Designing a Minibinder for an Acyl Carrier Protein

How can a small protein grip a surface where greasy side chains lie among acids? This site on an acyl carrier protein from Actinocrinis sp. mixes exposed leucines and valines with aspartates and glutamates, so a binder must cover the nonpolar patches without stranding charges away from water.

Target sequence: MNARMLTLAPEQREAALREWLVHRLARYLGRLDIDPLVPLAEYGIDSLVALNLYGDVEEELGLPVDVTVVLDYPTVAALAEHLSQQADDSRAQSGTIAPGGTPPRDGRNSERSRP

Starting binder, 65 residues in two helices: PPPSEEELKKIRKELKKEARPALRKLYKAFRKYRKGKISYEEFMRVFEELDPIFEKYQRFYLALQ

Predicted starting complex, target first:
Amino acid sequence: MNARMLTLAPEQREAALREWLVHRLARYLGRLDIDPLVPLAEYGIDSLVALNLYGDVEEELGLPVDVTVVLDYPTVAALAEHLSQQADDSRAQSGTIAPGGTPPRDGRNSERSRP
Amino acid sequence: PPPSEEELKKIRKELKKEARPALRKLYKAFRKYRKGKISYEEFMRVFEELDPIFEKYQRFYLALQ
Repeated sequence: MNARMLTLAPEQREAALREWLVHRLARYLGRLDIDPLVPLAEYGIDSLVALNLYGDVEEELGLPVDVTVVLDYPTVAALAEHLSQQADDSRAQSGTIAPGGTPPRDGRNSERSRP
Repeated sequence: PPPSEEELKKIRKELKKEARPALRKLYKAFRKYRKGKISYEEFMRVFEELDPIFEKYQRFYLALQ
């Protein structure tokens, strides 16, 4: 379900990630008032919150992330932008289409020759 | 005189040098724990050793804002 946000266009993906992160942090911290522009350190996050957040990113979103980026991106907004860009970098490597394994849809060119 | 913004950036950078490897080790153990490869007690030993380094970084980060 949540991995679908990684297929969105970059700006929509960034906004969806921002919302996802806010909801996760709100649950970890027991708060309803997470502001994506406020440094997370002001909410008193500890390493367990960071570990849970990045564990959820990896397991639910399928993004292999360096957990130490939490030190470099101190707000939800900055982190969402970084994760969105990271998803782009991963997708840039997956553009190859397997020849012969997929029926084409370009006009009448679905020529699957029988060997 | 109070530290400049450039001096504050340098101090934060130095604090990050200590926190990064601690956080990486913590996350590695945490992933093993979530996958059931180590027990809660084994994870907590690593957490108790390394979490104070992250907490030190957080306290200095707030003070240096």

All structures and effects here come from comparing computed models, and none is measured. Each mutant is made from, and judged against, the best design so far, called the current lead.

1. Q: What happens when binder Phe47 is swapped to Arg in the second helix? A: The calculation favors it, and it becomes the current lead. Phe47 rested against target Leu48, whereas Arg47 forms a salt bridge with target Asp46 and a hydrogen bond to target Ser47. A positive charge probably suits this acidic spot, although a few contacts elsewhere disappear.

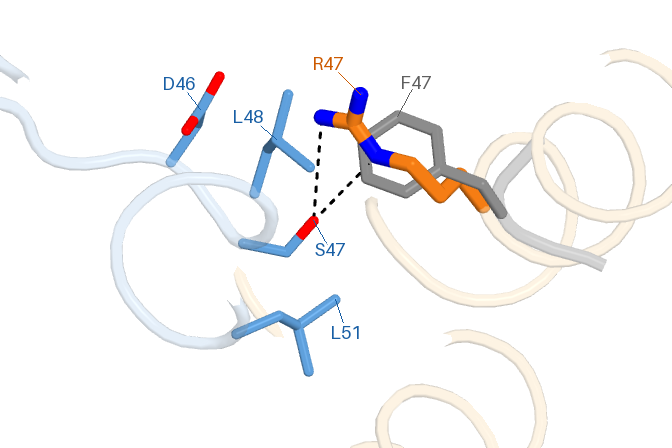
Binder Phe47 to Arg beside target Asp46, Ser47 and Leu48, with the old side chain gray, the new one orange and the target's residues blue. In every panel, a dashed line is a polar contact in that particular model; the text goes by what most predictions agree on, which may be fewer bonds.

2. Q: What about Arg47 to Ile together with Phe54 to Glu, both in the binder's second helix? A: The pair is strongly disfavored by the calculation. The model cannot place this mutant reliably, so its contacts are unknown. Ile cannot form Arg47's salt bridge, and Glu puts an acid where Phe54 covered target Asp46 and Ser47. Either swap could be responsible.

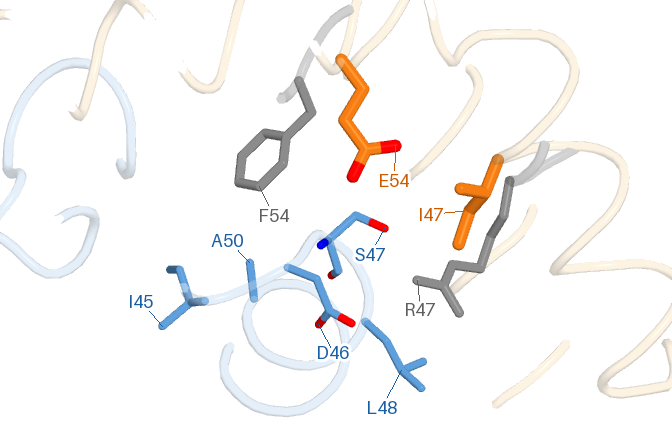
Binder Arg47 to Ile and Phe54 to Glu, overlaid on the earlier pose near target Asp46, Ser47 and Leu48.

3. Q: How does Leu62 to Ser, near the binder's C-terminus, fare? A: A weaker binder is expected. Leu62 lay across target Ala41 and Glu42, while Ser62 only hydrogen-bonds to the Ala41 backbone. That bond apparently does not repay the lost nonpolar coverage.

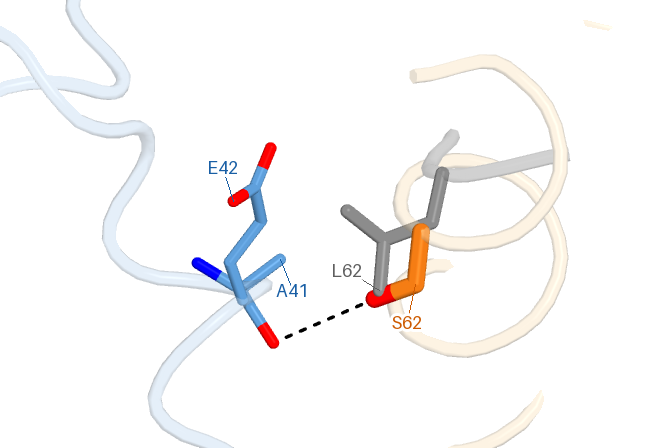
Binder Leu62 to Ser beside target Ala41 and Glu42.

4. Q: What does Ala19 to Val do in the binder's first helix? A: The calculation is about indifferent, so the current lead stays. Both side chains touch target Leu71, suggesting room for a little extra bulk. Other contacts shift, and binder Arg47 loses its salt bridge and hydrogen bond without a net penalty.

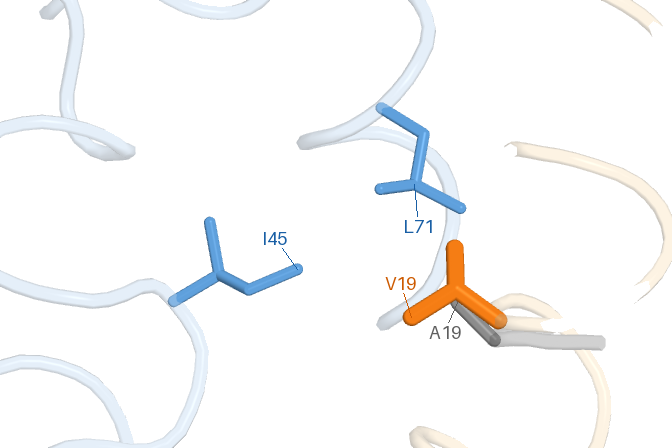
Binder Ala19 to Val near target Ile45 and Leu71.

5. Q: And Phe30 to Asp, farther along that helix? A: This mutant is disfavored by the calculation. Phe30 spanned target Leu48, Leu51 and Asn52, but Asp30 reaches only Leu51. A short, charged side chain is probably a poor cover for two leucines.

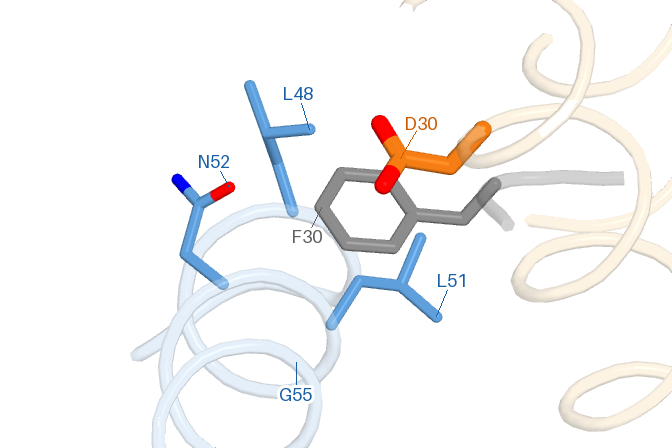
Binder Phe30 to Asp facing target Leu48, Leu51 and Asn52.

6. Q: What follows from Leu26 to Gly plus Asp51 to Asn, one in each binder helix? A: Predicted binding is about unchanged, and neither swap is kept. Gly26 all but gives up the contact with target Leu51, while Asn51 preserves the hydrogen bond to target Ser47. Binder Phe54 picks up target Ile45 and Ala50, so gains and losses may cancel.

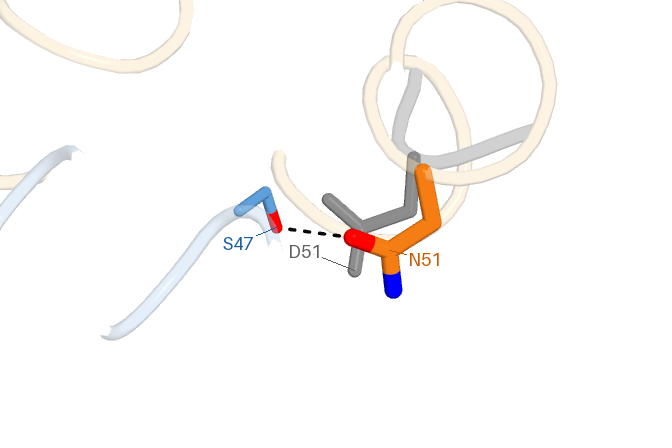
Binder Asp51 to Asn beside target Ser47.

7. Q: What is the effect of binder Ala19 to Phe? A: A much weaker binder is expected, and no dependable pose emerges. Ala19 already touches target Leu71. Since Val was tolerated, the likely explanation is that this gap takes a small side chain but not an aromatic ring.

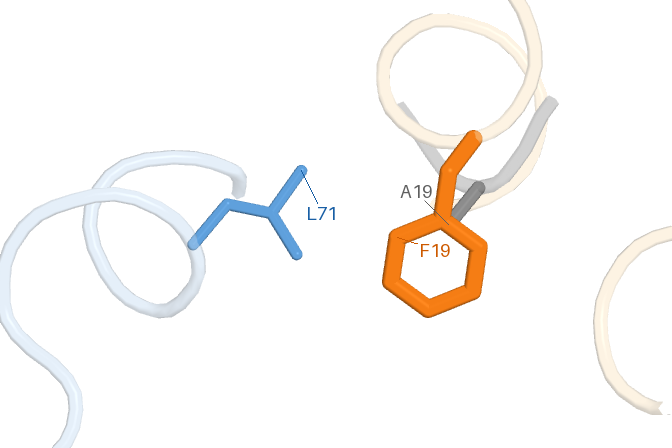
Binder Ala19 to Phe beside target Leu71.

8. Q: How does Arg24 to Leu in the binder's first helix compare? A: The calculation disfavors it. Leu24 still touches target Thr68 but cannot make Arg24's salt bridge to target Asp66. Losing that charge pair is the plausible cost, though two contacts in the binder's second helix also vanish.

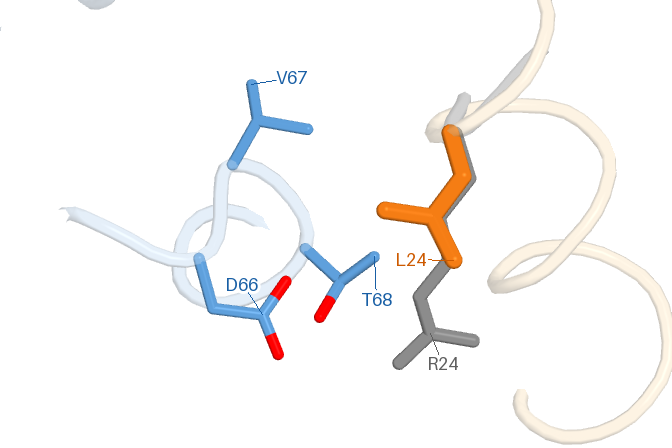
Binder Arg24 to Leu near target Asp66, Val67 and Thr68.

9. Q: What if binder Phe30 to Tyr is combined with Gln58 to Phe? A: The combination is expected to be a weaker binder. Tyr30 adds a hydrogen bond to target Asn52 but leaves target Leu48. Phe58 still touches target Ala41 and trades Gln58's hydrogen bond to the target Ile45 backbone for nonpolar contact with that residue. The two effects cannot be separated.

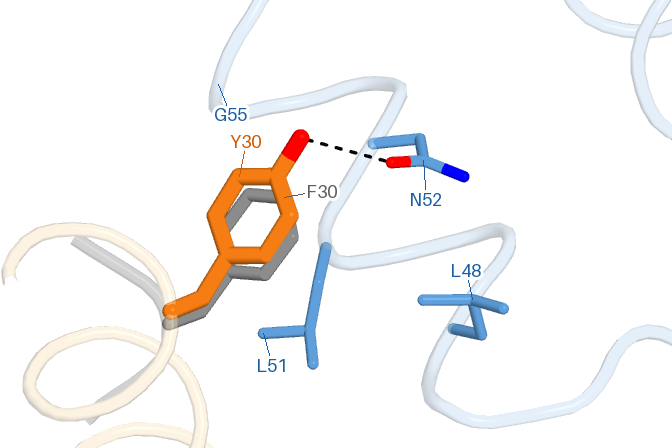
Binder Phe30 to Tyr facing target Leu48, Leu51 and Asn52.

10. Q: What comes of binder Phe30 to Met? A: It is disfavored by the calculation. Like Asp, Met keeps target Leu51 and loses Leu48 and Asn52. Being nonpolar seems insufficient here: all three replacements miss Leu48, which suggests that the shape of Phe matters.

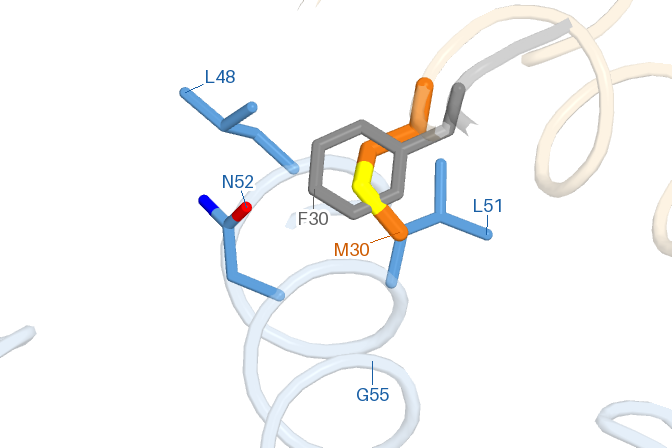
Binder Phe30 to Met facing target Leu48, Leu51 and Asn52.

11. Q: Where does Tyr27 to Leu, in the binder's first helix, land? A: A stronger binder is expected, and this mutant is now the current lead. Leu27 keeps contact with target Leu51, Tyr54 and Val67, giving up Gly55 and hydrogen bonds to Glu58 and the Tyr54 backbone. The smaller side chain may let the helices settle better, since binder Phe54 now reaches target Ile45 and Leu71.

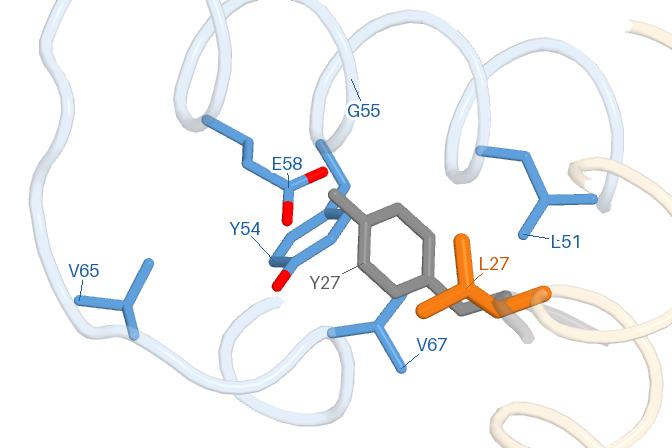
Binder Tyr27 to Leu among target Leu51, Tyr54, Glu58 and Val67.

12. Q: What does Gln58 to Met do in the binder's second helix? A: The calculation favors the swap, which joins the current lead. Met58 retains target Ala41 and lies against target Ile45 instead of hydrogen-bonding to its backbone. A flexible nonpolar chain seems to suit this patch. Phe touched the same residues, but was never tested alone.

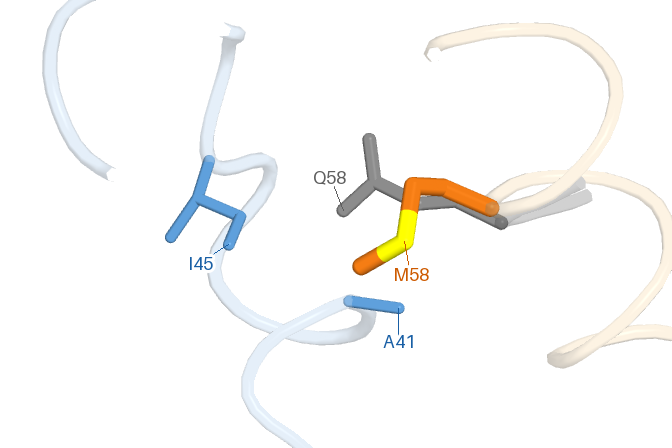
Binder Gln58 to Met beside target Ala41 and Ile45.

13. Q: How does binder Asp51 to Asn behave by itself? A: It is expected to be a far weaker binder. Asn51 keeps the hydrogen bond to target Ser47 and adds one to its backbone, while binder Arg47 loses its own bond to that serine. These contacts do not explain so large a drop. The same swap was tolerated alongside Gly26 in an earlier lead, so its effect seems to depend on context.

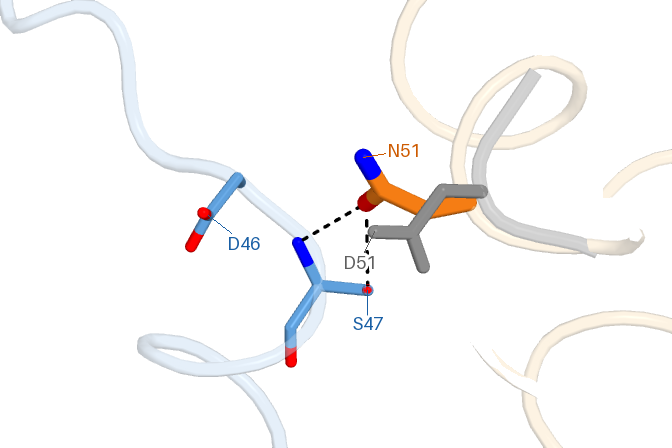
Binder Asp51 to Asn beside target Asp46 and Ser47.

14. Q: What about Gln65 to Met, at the binder's very end? A: The calculation strongly disfavors this mutant. Gln65 had no lasting contact with the target, and Met65 touches target Pro39. Nothing in the contacts accounts for the penalty.

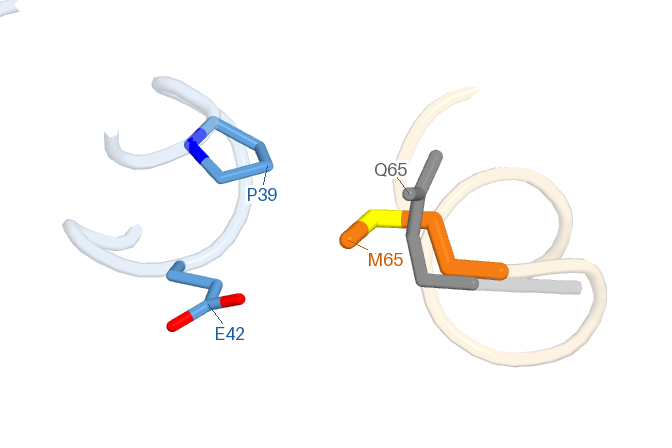
Binder Gln65 to Met near target Pro39 and Glu42.

15. Q: What results from Arg20 to Lys with Glu55 to Met, one in each binder helix? A: The pair is favored by the calculation, and both swaps enter the current lead. Lys20 keeps the salt bridge to target Asp72 and contact with Thr68, loses the hydrogen bond to Thr68, and adds target Leu71. Glu55 had no consistent partner, whereas Met55 lies against target Ile45 and Asp46. Replacing an acid near Asp46 with nonpolar surface may help, but neither swap can be credited alone.

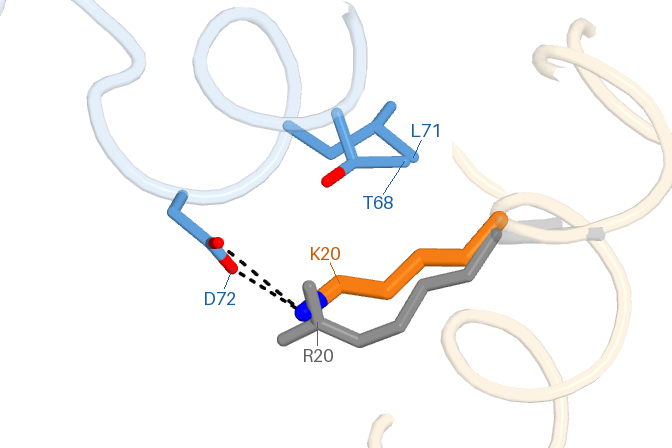
Binder Arg20 to Lys beside target Thr68, Leu71 and Asp72.

16. Q: How does binder Leu27 to Ala fare? A: The mutant is expected to be a weaker binder. Ala27 only grazes target Leu51 and Val67 and loses Tyr54. With Leu preferred over both Tyr and Ala, this hollow appears to suit a medium-sized nonpolar side chain.

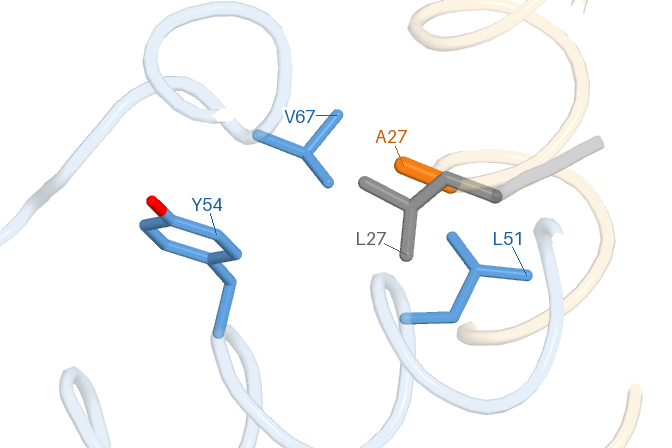
Binder Leu27 to Ala facing target Leu51, Tyr54 and Val67.

The best design overall is mutant 15, carrying Arg20 to Lys, Tyr27 to Leu, Phe47 to Arg, Glu55 to Met and Gln58 to Met. It is expected to be a much stronger binder than the start, and its interface is modelled with confidence.

Final sequence: PPPSEEELKKIRKELKKEAKPALRKLLKAFRKYRKGKISYEEFMRVREELDPIFMKYMRFYLALQ

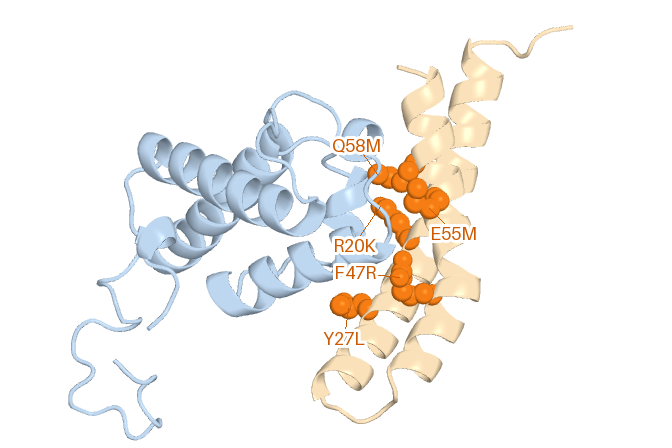
The whole final complex, with the target pale blue, the binder pale orange and the side chains that differ from the start as orange spheres.

What does this target want from a binder? The predictions favor a nonpolar core. In the first helix, Leu27 meets target Leu51, Tyr54 and Val67, Phe30 covers target Leu48 and Leu51, and position 19 stays small beside target Leu71. In the second, Phe54, Met55, Met58 and Leu62 cover the target's stretch from Ala41 to Ala50, though Phe54 and Met55 were tested only in paired swaps.

Around that core, the predictions favor positive side chains facing the target's acids: Arg24 with Asp66 and Arg47 with Asp46, while the model also pairs Lys16 and Lys20 with Asp72 and Arg31 with Glu58. They support keeping binder Asp51 beside target Ser47 and Gln65 at the tail. They advise against a ring at binder position 19, shrinking Leu27 or Leu62, replacing Phe30, and removing the charge at position 24.